# Single-residue edits to a nanobody against a DUF2795 domain-containing protein

The target was a DUF2795 domain-containing protein from Actinomycetes.

Target sequence: MAFQVTQVQKSLSGFDYPGSPQDLAHHAERQGAGSELVETLRGLKKDSFDGPSAVMQEFGARTRSAARTPEAV

Starting nanobody, numbered sequentially along the chain: EVQLVESGGGLVQPGGSLTLSCAASGFTVSSYHMAWYRQAPGKKRELVAGITYHGVLLYDDSVKGRFTISRDNAKNSVYLQMNSLRAEDTAVYYCARQDPDDEDGDNDVWGQGTLVTVSS

Structure prediction before any mutation:
Amino acid sequence: MAFQVTQVQKSLSGFDYPGSPQDLAHHAERQGAGSELVETLRGLKKDSFDGPSAVMQEFGARTRSAARTPEAV
Amino acid sequence: EVQLVESGGGLVQPGGSLTLSCAASGFTVSSYHMAWYRQAPGKKRELVAGITYHGVLLYDDSVKGRFTISRDNAKNSVYLQMNSLRAEDTAVYYCARQDPDDEDGDNDVWGQGTLVTVSS
């Protein structure tokens, strides 16, 4: 249920993008990720991911390229 | 109108605790990915914690075990419980929304931020 950023990133290390949720889950399983993380990856809604930043967005956040400053409301 | 309003920031001593609140209006928080970000002076804005629309939690390594993100659907709010605060946690904290169905995947709504100062 709860994951650390590096836990997710390590589970996807060496993955050849693009890939589907099933591709990511399979890779993470081979990397030794726990079953909760594997099933979370398998259940992602998007059909294909172009890179690790896109995957992290599905975990509810950008972790790397969030250089944008907030604008006034 | 879609809006996020953060509150709860302030001055606290190292080892102290604060609870940040993010009140949402114009949308249902449980339908979106919600997250807390922070930006210290001279640094890039960085993720602190996230909660997906279906309840999956993600934490930056530097705050895991000290911070807890949560969601209260009845109050349409997201919270960040910050414990064991350190000087390096000093930053403006922002609440953000991300549409899980948006192909871009960028955060599309931000609050104005709440300042947390941890003074040694």
């Amino acid at each position: 249920m709860a994951f650390q950023v590096t836990q997710v990133q390590k589970s996807l290390s060496g993955f050849d993008y693009p890939g589907s949720p099933q591709d990511l889950a399979h890779h993470a399983e081979r990397q030794g990720a726990g079953s909760e993380l594997v099933e979370t990856l398998r259940g992602l809604k998007k059909d294909s991911f172009d890179g690790p930043s896109a995957v992290m967005q599905e975990f509810g956040a950008r972790t790397r390229s969030a250089a944008r400053t907030p604008e006034a409301v | 109108e879609v809006q996020l309003v953060e509150s709860g920031g302030g001055l606290v001593q190292p080892g102290g605790s604060l609870t940040l609140s993010c009140a949402a209006s114009g949308f249902t928080v449980s339908s979106y990915h919600m997250a807390w970000y922070r930006q210290a002076p001279g640094k890039k804005r960085e993720l602190v914690a996230g909660i997906t629309y279906h309840g999956v939690l993600l934490y930056d390594d530097s705050v895991k075990g000290r911070f807890t993100i949560s969601r209260d659907n009845a109050k349409n709010s997201v919270y960040l419980q910050m414990n064991s605060l350190r000087a390096e946690d000093t930053a403006v904290y922002y609440c953000a929304r991300q549409d899980p169905d948006d192909e871009d995947g960028d955060n599309d709504v931000w609050g104005q931020g709440t300042l947390v100062t941890v003074s040694s």

All structures and effects on binding described here were computed predictions, not measurements.

1. The first step, G55E in CDR2, left predicted binding unchanged, and the starting design remained the current lead. Glycine and glutamate alike only grazed target Met1, which suggested that the added side chain had little to engage. Nearby, binder Tyr53 gained a hydrogen bond to target Lys45, without evident benefit.

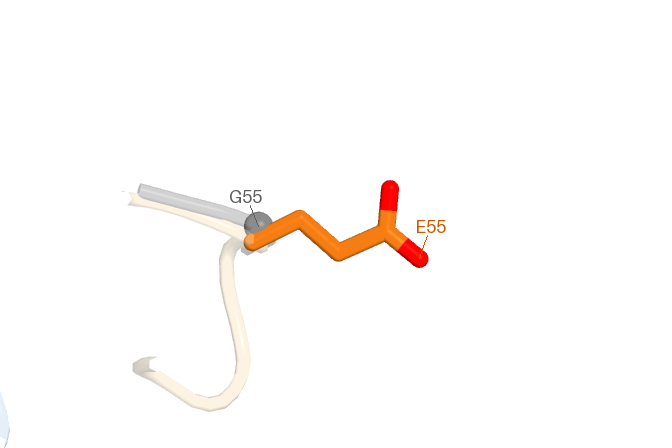
Close-up of G55E, with the old side chain gray and the new one orange; target residues, blue in close-ups, are too distant to be drawn here. In every panel, a dashed line is a polar contact in that particular model; the text follows the consensus of the predictions, so the two can differ.

2. L58T, also in CDR2, was predicted to impair binding severely. Leu58 had rested against target Phe3, Gln4, Val5 and Met56, a largely nonpolar patch where a strand meets helical residues. With threonine, the nanobody could not be placed reliably on the target. The shorter, more polar side chain probably covered this patch poorly.

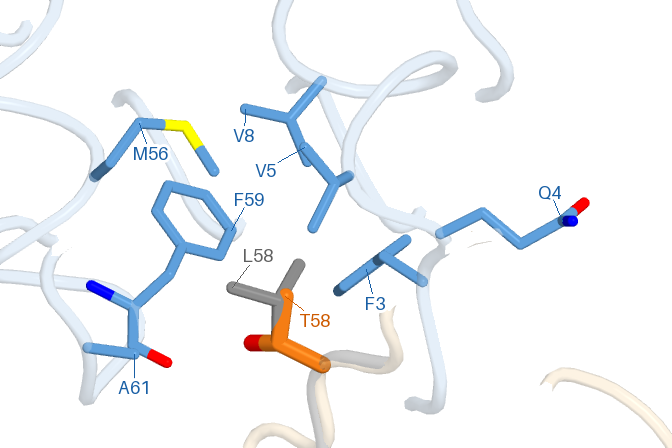
L58T overlaid on the earlier design's pose, with target residues including Phe3, Gln4, Val5 and Met56.

3. Predicted binding was reduced by the CDR2 edit Y59E. The backbone of Tyr59 had formed hydrogen bonds with those of target Phe3 and Val5, whereas the variant had no dependable binding geometry. Glutamate can in principle make the same backbone bonds, so the aromatic side chain may have helped to support or shield this pairing.

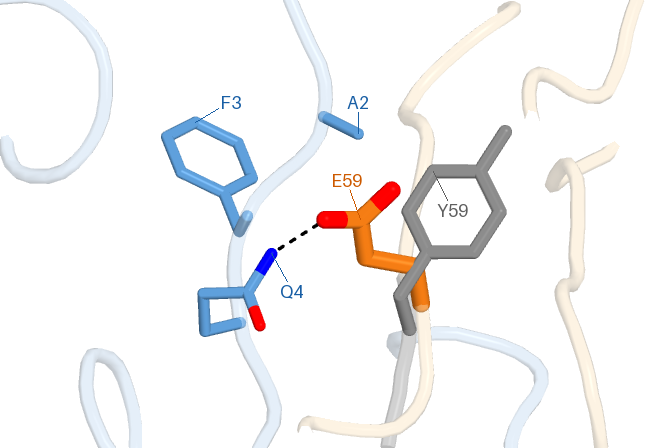
Y59E beside target Ala2, Phe3 and Gln4.

4. The edit L58P was expected to reduce affinity. It removed the leucine that lay against target Phe3, Gln4, Val5 and Met56, and the position of the nanobody became uncertain. As with threonine, lost nonpolar packing was a plausible cause. Proline also restricts the backbone and might have distorted the neighboring binder residues 57 and 59, both of which paired with the target backbone.

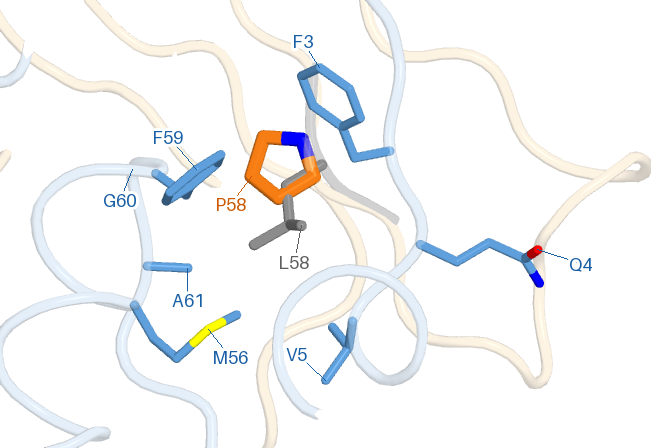
L58P overlaid on the earlier design's pose, near target Phe3, Val5, Met56 and Phe59.

5. T52L, earlier in CDR2, was expected to hurt binding. Thr52 had been in contact with target Phe59, a helix residue, and no trustworthy complex emerged with leucine in its place. Leucine often suits an aromatic neighbor, but here its greater bulk or its lack of a hydroxyl may have outweighed that advantage.

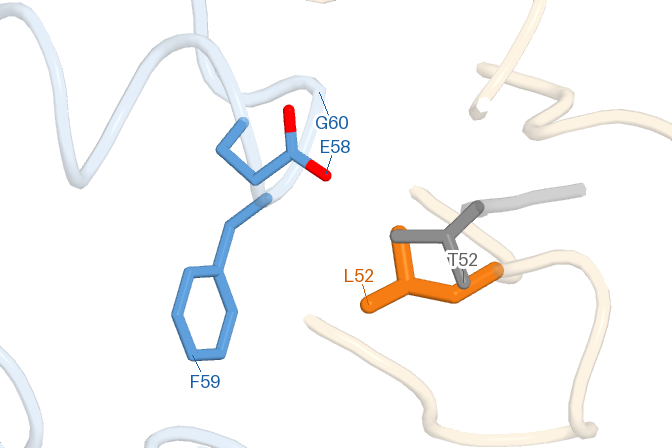
T52L next to target Glu58, Phe59 and Gly60.

6. With E103D in CDR3, predicted binding was essentially unchanged. Glu103 had made only marginal contact with target Lys46, while the shorter aspartate formed a salt bridge with it. A charge pair on a loop may gain little over the interactions both groups already have with water, which could explain the neutral result. The edit was not kept.

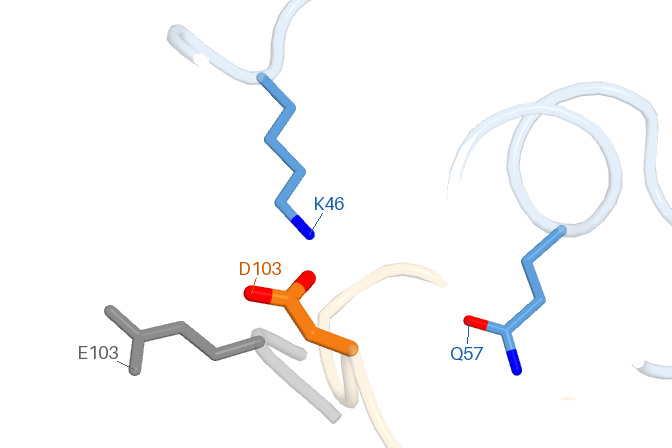
E103D with target Lys46 and Gln57.

7. A large reduction in predicted binding followed L58R. Leucine's fit against target Phe3, Gln4, Val5 and Met56 gave way to a complex too uncertain to interpret. Arginine is long and charged, and burying it in this patch would probably be costly. Together with threonine and proline, it pointed to a need for a well-fitting hydrophobic side chain at binder position 58.

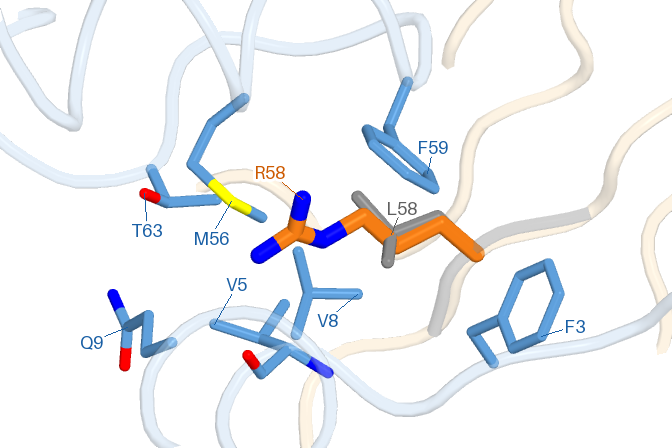
L58R overlaid on the earlier design's pose, among target residues including Phe3, Val5, Val8, Met56 and Phe59.

8. The CDR2 edit L57I was expected neither to help nor to hurt binding. Isoleucine preserved leucine's backbone hydrogen bonds with target Met1 and Phe3, as well as its packing against target Ala2. This position appeared to work mainly through its backbone and accepted a nonpolar side chain of the same size. The current lead retained leucine.

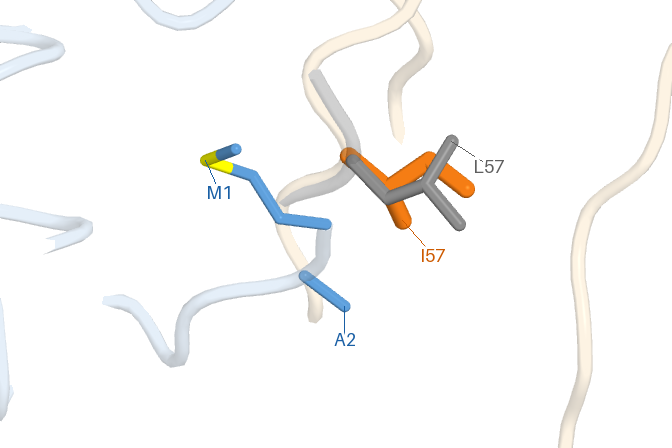
L57I alongside target Met1 and Ala2.

9. A35S in CDR1 made no appreciable difference to predicted binding. Both small side chains only brushed target Gly60, so the added hydroxyl apparently found no partner across the interface. A hydrogen bond appeared between binder framework residue Lys64 and target Gln4, but the starting design remained the current lead.

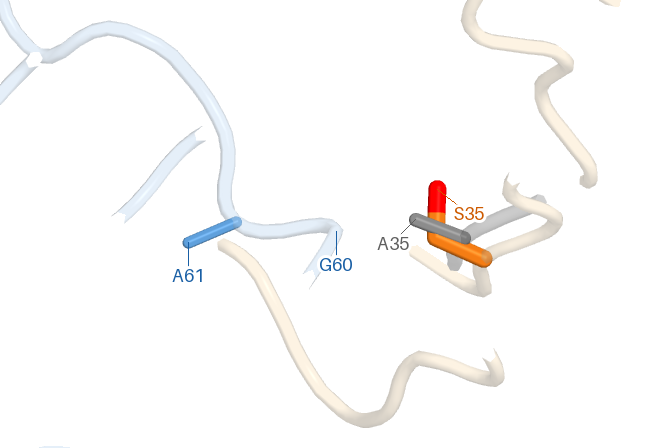
A35S near target Gly60 and Ala61.

10. Q98F in CDR3 was predicted to improve binding greatly. Gln98 had formed a hydrogen bond to the backbone of target Gln57; phenylalanine instead lay against the target loop at Gly60, Ala61 and Arg62. Glycine and alanine leave the backbone accessible, and a flat ring probably suited that surface better than a flexible polar group. Target Arg62 also changed partners, trading its salt bridge with binder Asp106 for one with binder Asp108 and gaining a hydrogen bond with the backbone of binder Asp102. Both the ring and this rearrangement may have contributed. The Q98F variant became the current lead.

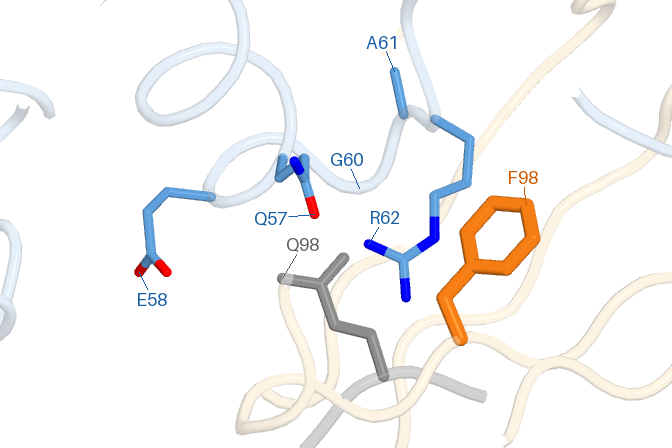
Q98F with target Gln57, Glu58, Gly60, Ala61 and Arg62.

11. Added to the new lead, G55A left predicted binding about the same and was not carried forward. Alanine, like the glycine it replaced, scarcely reached target Met1. With the earlier glutamate edit, this suggested that binder position 55 lay at a tolerant edge of the interface.

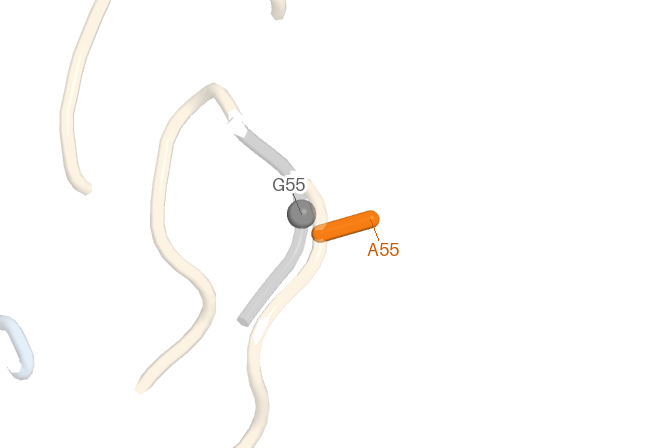
Close-up of G55A, with no target residue near enough to be drawn.

12. T52I was expected to reduce affinity sharply. Isoleucine still touched target Phe59, as threonine had, and binder Tyr53 gained packing against target Lys45, so the contacts did not account for the loss. Because isoleucine keeps threonine's branching next to the backbone, the missing hydroxyl or the extra volume seemed a likelier cause.

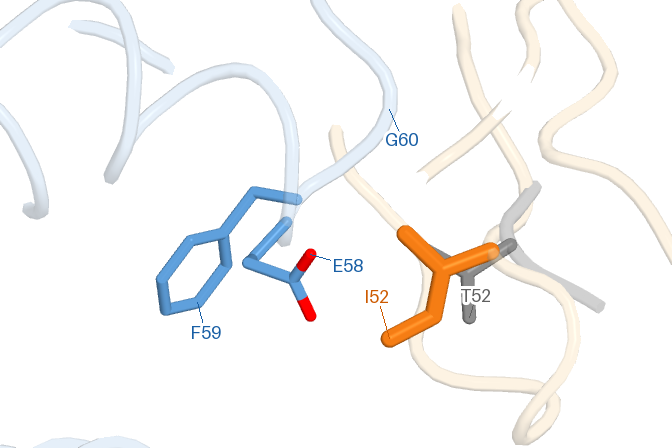
T52I beside target Glu58, Phe59 and Gly60.

13. Predicted binding was greatly reduced by T52M. Methionine kept the contact with target Phe59 and extended to target Glu58, while binder framework residue Leu47 came to rest against target Ala61. These added contacts left the outcome unexplained. A flexible nonpolar chain evidently substituted for threonine no better than branched isoleucine did.

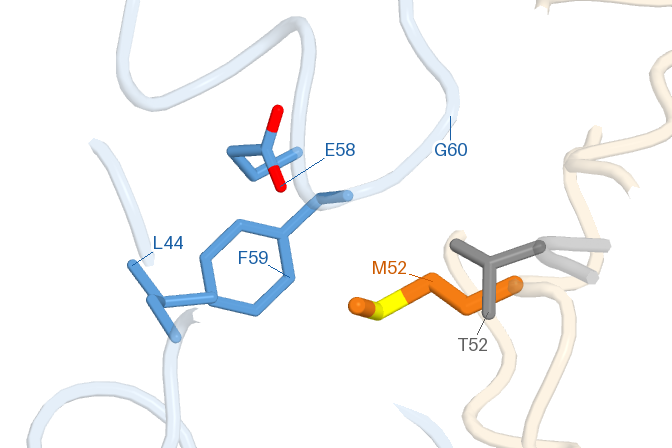
T52M with target Leu44, Glu58, Phe59 and Gly60.

14. The CDR3 edit D104Y was expected to enhance affinity substantially. Asp104 had made no consistent contact with the target, whereas tyrosine settled against target loop residues Arg64 and Ser65. An aromatic ring can lie along an arginine side chain, and tyrosine's hydroxyl is compatible with a partly exposed, polar site. The adjacent binder residue Glu103 also gained packing and a salt bridge with target Arg64, and its backbone formed a hydrogen bond to target Arg62. Tyrosine may therefore have both added contact surface and helped seat CDR3 along the loop. The variant, now carrying Q98F and D104Y, became the current lead.

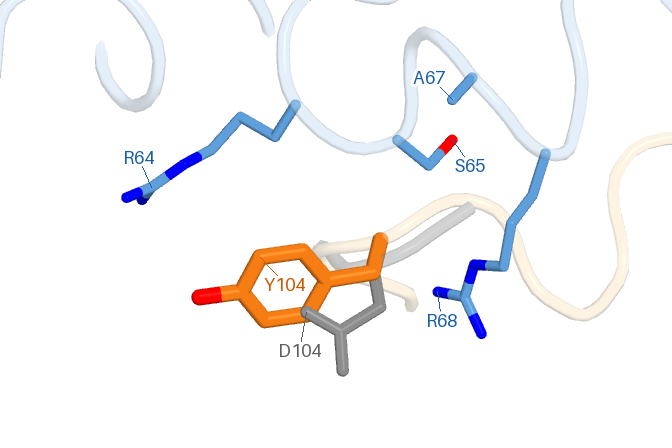
D104Y with target Arg64, Ser65, Ala67 and Arg68.

15. T52V was predicted to impair binding relative to this lead. Valine preserved the contact with target Phe59 and closely matches threonine in size and shape, so bulk alone was unlikely to explain the results at binder position 52. Leucine, isoleucine, methionine and valine all lacked the hydroxyl. That group may have steadied CDR2 or interacted with water, although it showed no hydrogen bond to the target.

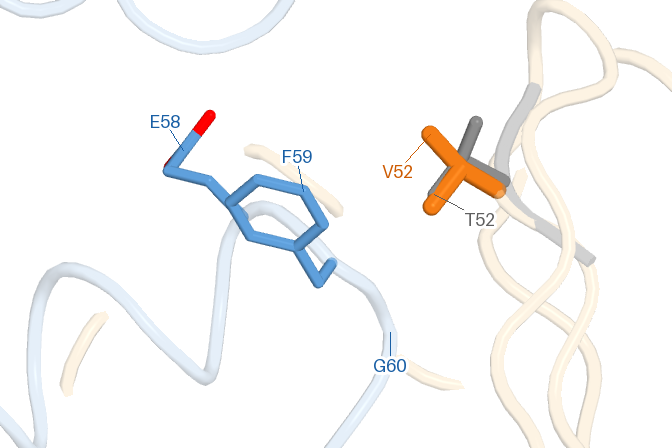
T52V near target Glu58, Phe59 and Gly60.

16. L57W was expected to hurt binding badly. In the current lead, Leu57 lay against target Met1 and Ala2 and shared backbone hydrogen bonds with target Met1 and Phe3. The tryptophan variant yielded no reliable bound arrangement. Since isoleucine had been tolerated in the starting design, the much larger indole ring may have interfered with the close approach needed for backbone pairing.

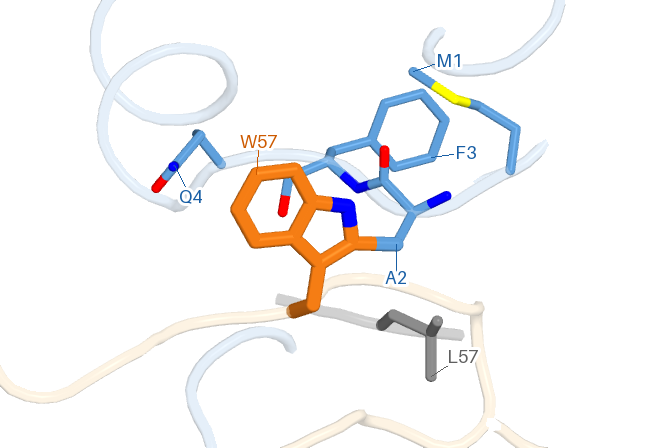
L57W alongside target Met1, Ala2, Phe3 and Gln4.

17. With F98W, predicted binding fell steeply. Phe98 had covered target Gly60, Ala61 and Arg62, but tryptophan retained only the Arg62 contact. Binder Glu103 lost its backbone hydrogen bond to target Gln57, and binder Tyr104 no longer lay against target Arg64. A contact gained between binder Leu47 and target Ala61 did not compensate. The larger ring probably fitted the loop poorly and shifted nearby parts of CDR3.

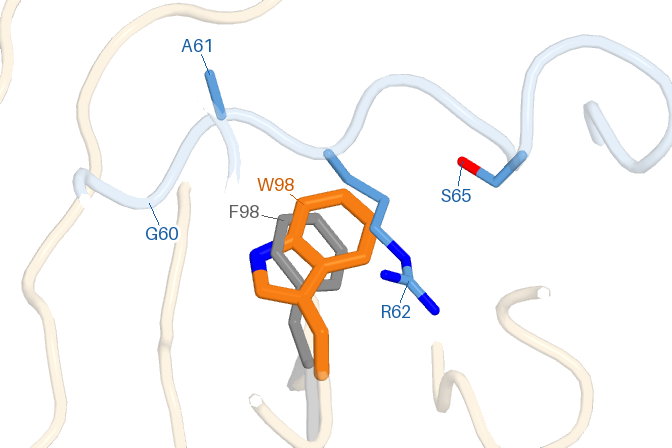
F98W with target Gly60, Ala61, Arg62 and Ser65.

18. Predicted binding was unchanged by V56I in CDR2. Isoleucine kept valine's contacts with target Phe3 and Thr40 and also reached target Phe59, while binder Phe98 lost its contact with target Gly60. The gain and the loss may have offset each other, and the edit was not adopted.

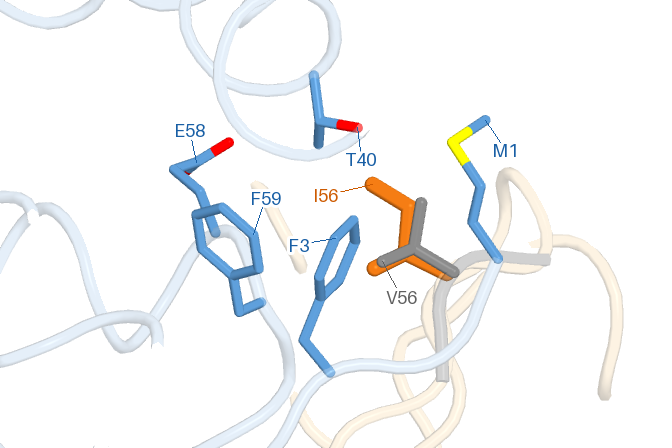
V56I among target residues including Phe3, Thr40 and Phe59.

The best design overall was the lead from step 14, which carried Q98F and D104Y. Its predicted binding was greatly improved over that of the starting nanobody, and its interface was modelled with confidence.

Final sequence: EVQLVESGGGLVQPGGSLTLSCAASGFTVSSYHMAWYRQAPGKKRELVAGITYHGVLLYDDSVKGRFTISRDNAKNSVYLQMNSLRAEDTAVYYCARFDPDDEYGDNDVWGQGTLVTVSS

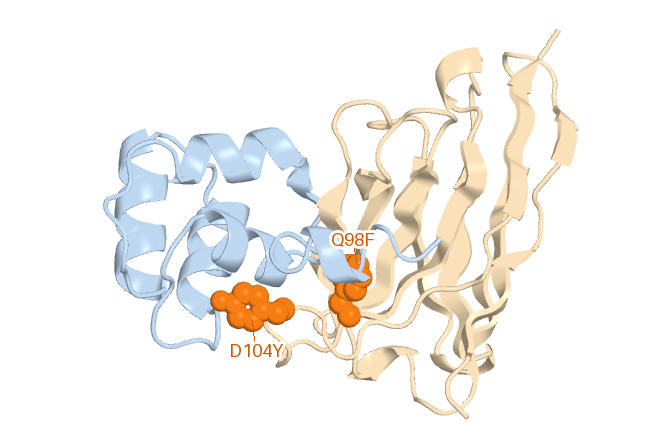
The whole final complex, with the target pale blue, the binder pale orange and the side chains changed by Q98F and D104Y shown as orange spheres.

Taken together, the predictions favored a binder that held two parts of this target. The first was the N-terminal strand and its adjoining nonpolar patch. Binder residues 57 and 59 paired with the backbone of target Met1, Phe3 and Val5, while Leu58 between them lay against target Phe3, Val5, Met56 and Phe59. The preferred binder side chains were leucine at 58, tyrosine at 59, leucine or isoleucine at 57, valine or isoleucine at 56, and the small, hydroxyl-bearing threonine at 52. Binder framework residues Asp61 and Lys64 added hydrogen bonds to the target's N-terminal segment, although their importance was not tested.

The second part was the target loop from Gly60 to Ser65, where the predictions favored suitably sized aromatic residues in CDR3: phenylalanine at 98 and tyrosine at 104. Around these rings, binder Glu103 formed salt bridges with target Lys46 and Arg64, and binder Asp108 formed one with target Arg62.

In the binder, the predictions argued against polar, charged or proline residues at 58, glutamate at 59, nonpolar replacements at 52, and tryptophan at 57 or 98. Edits at the peripheral positions 35 and 55 offered no predicted gain. Extra contacts were not enough on their own: predicted binding improved only when a well-fitting ring met the target loop and neighboring CDR3 residues gained polar contacts with it.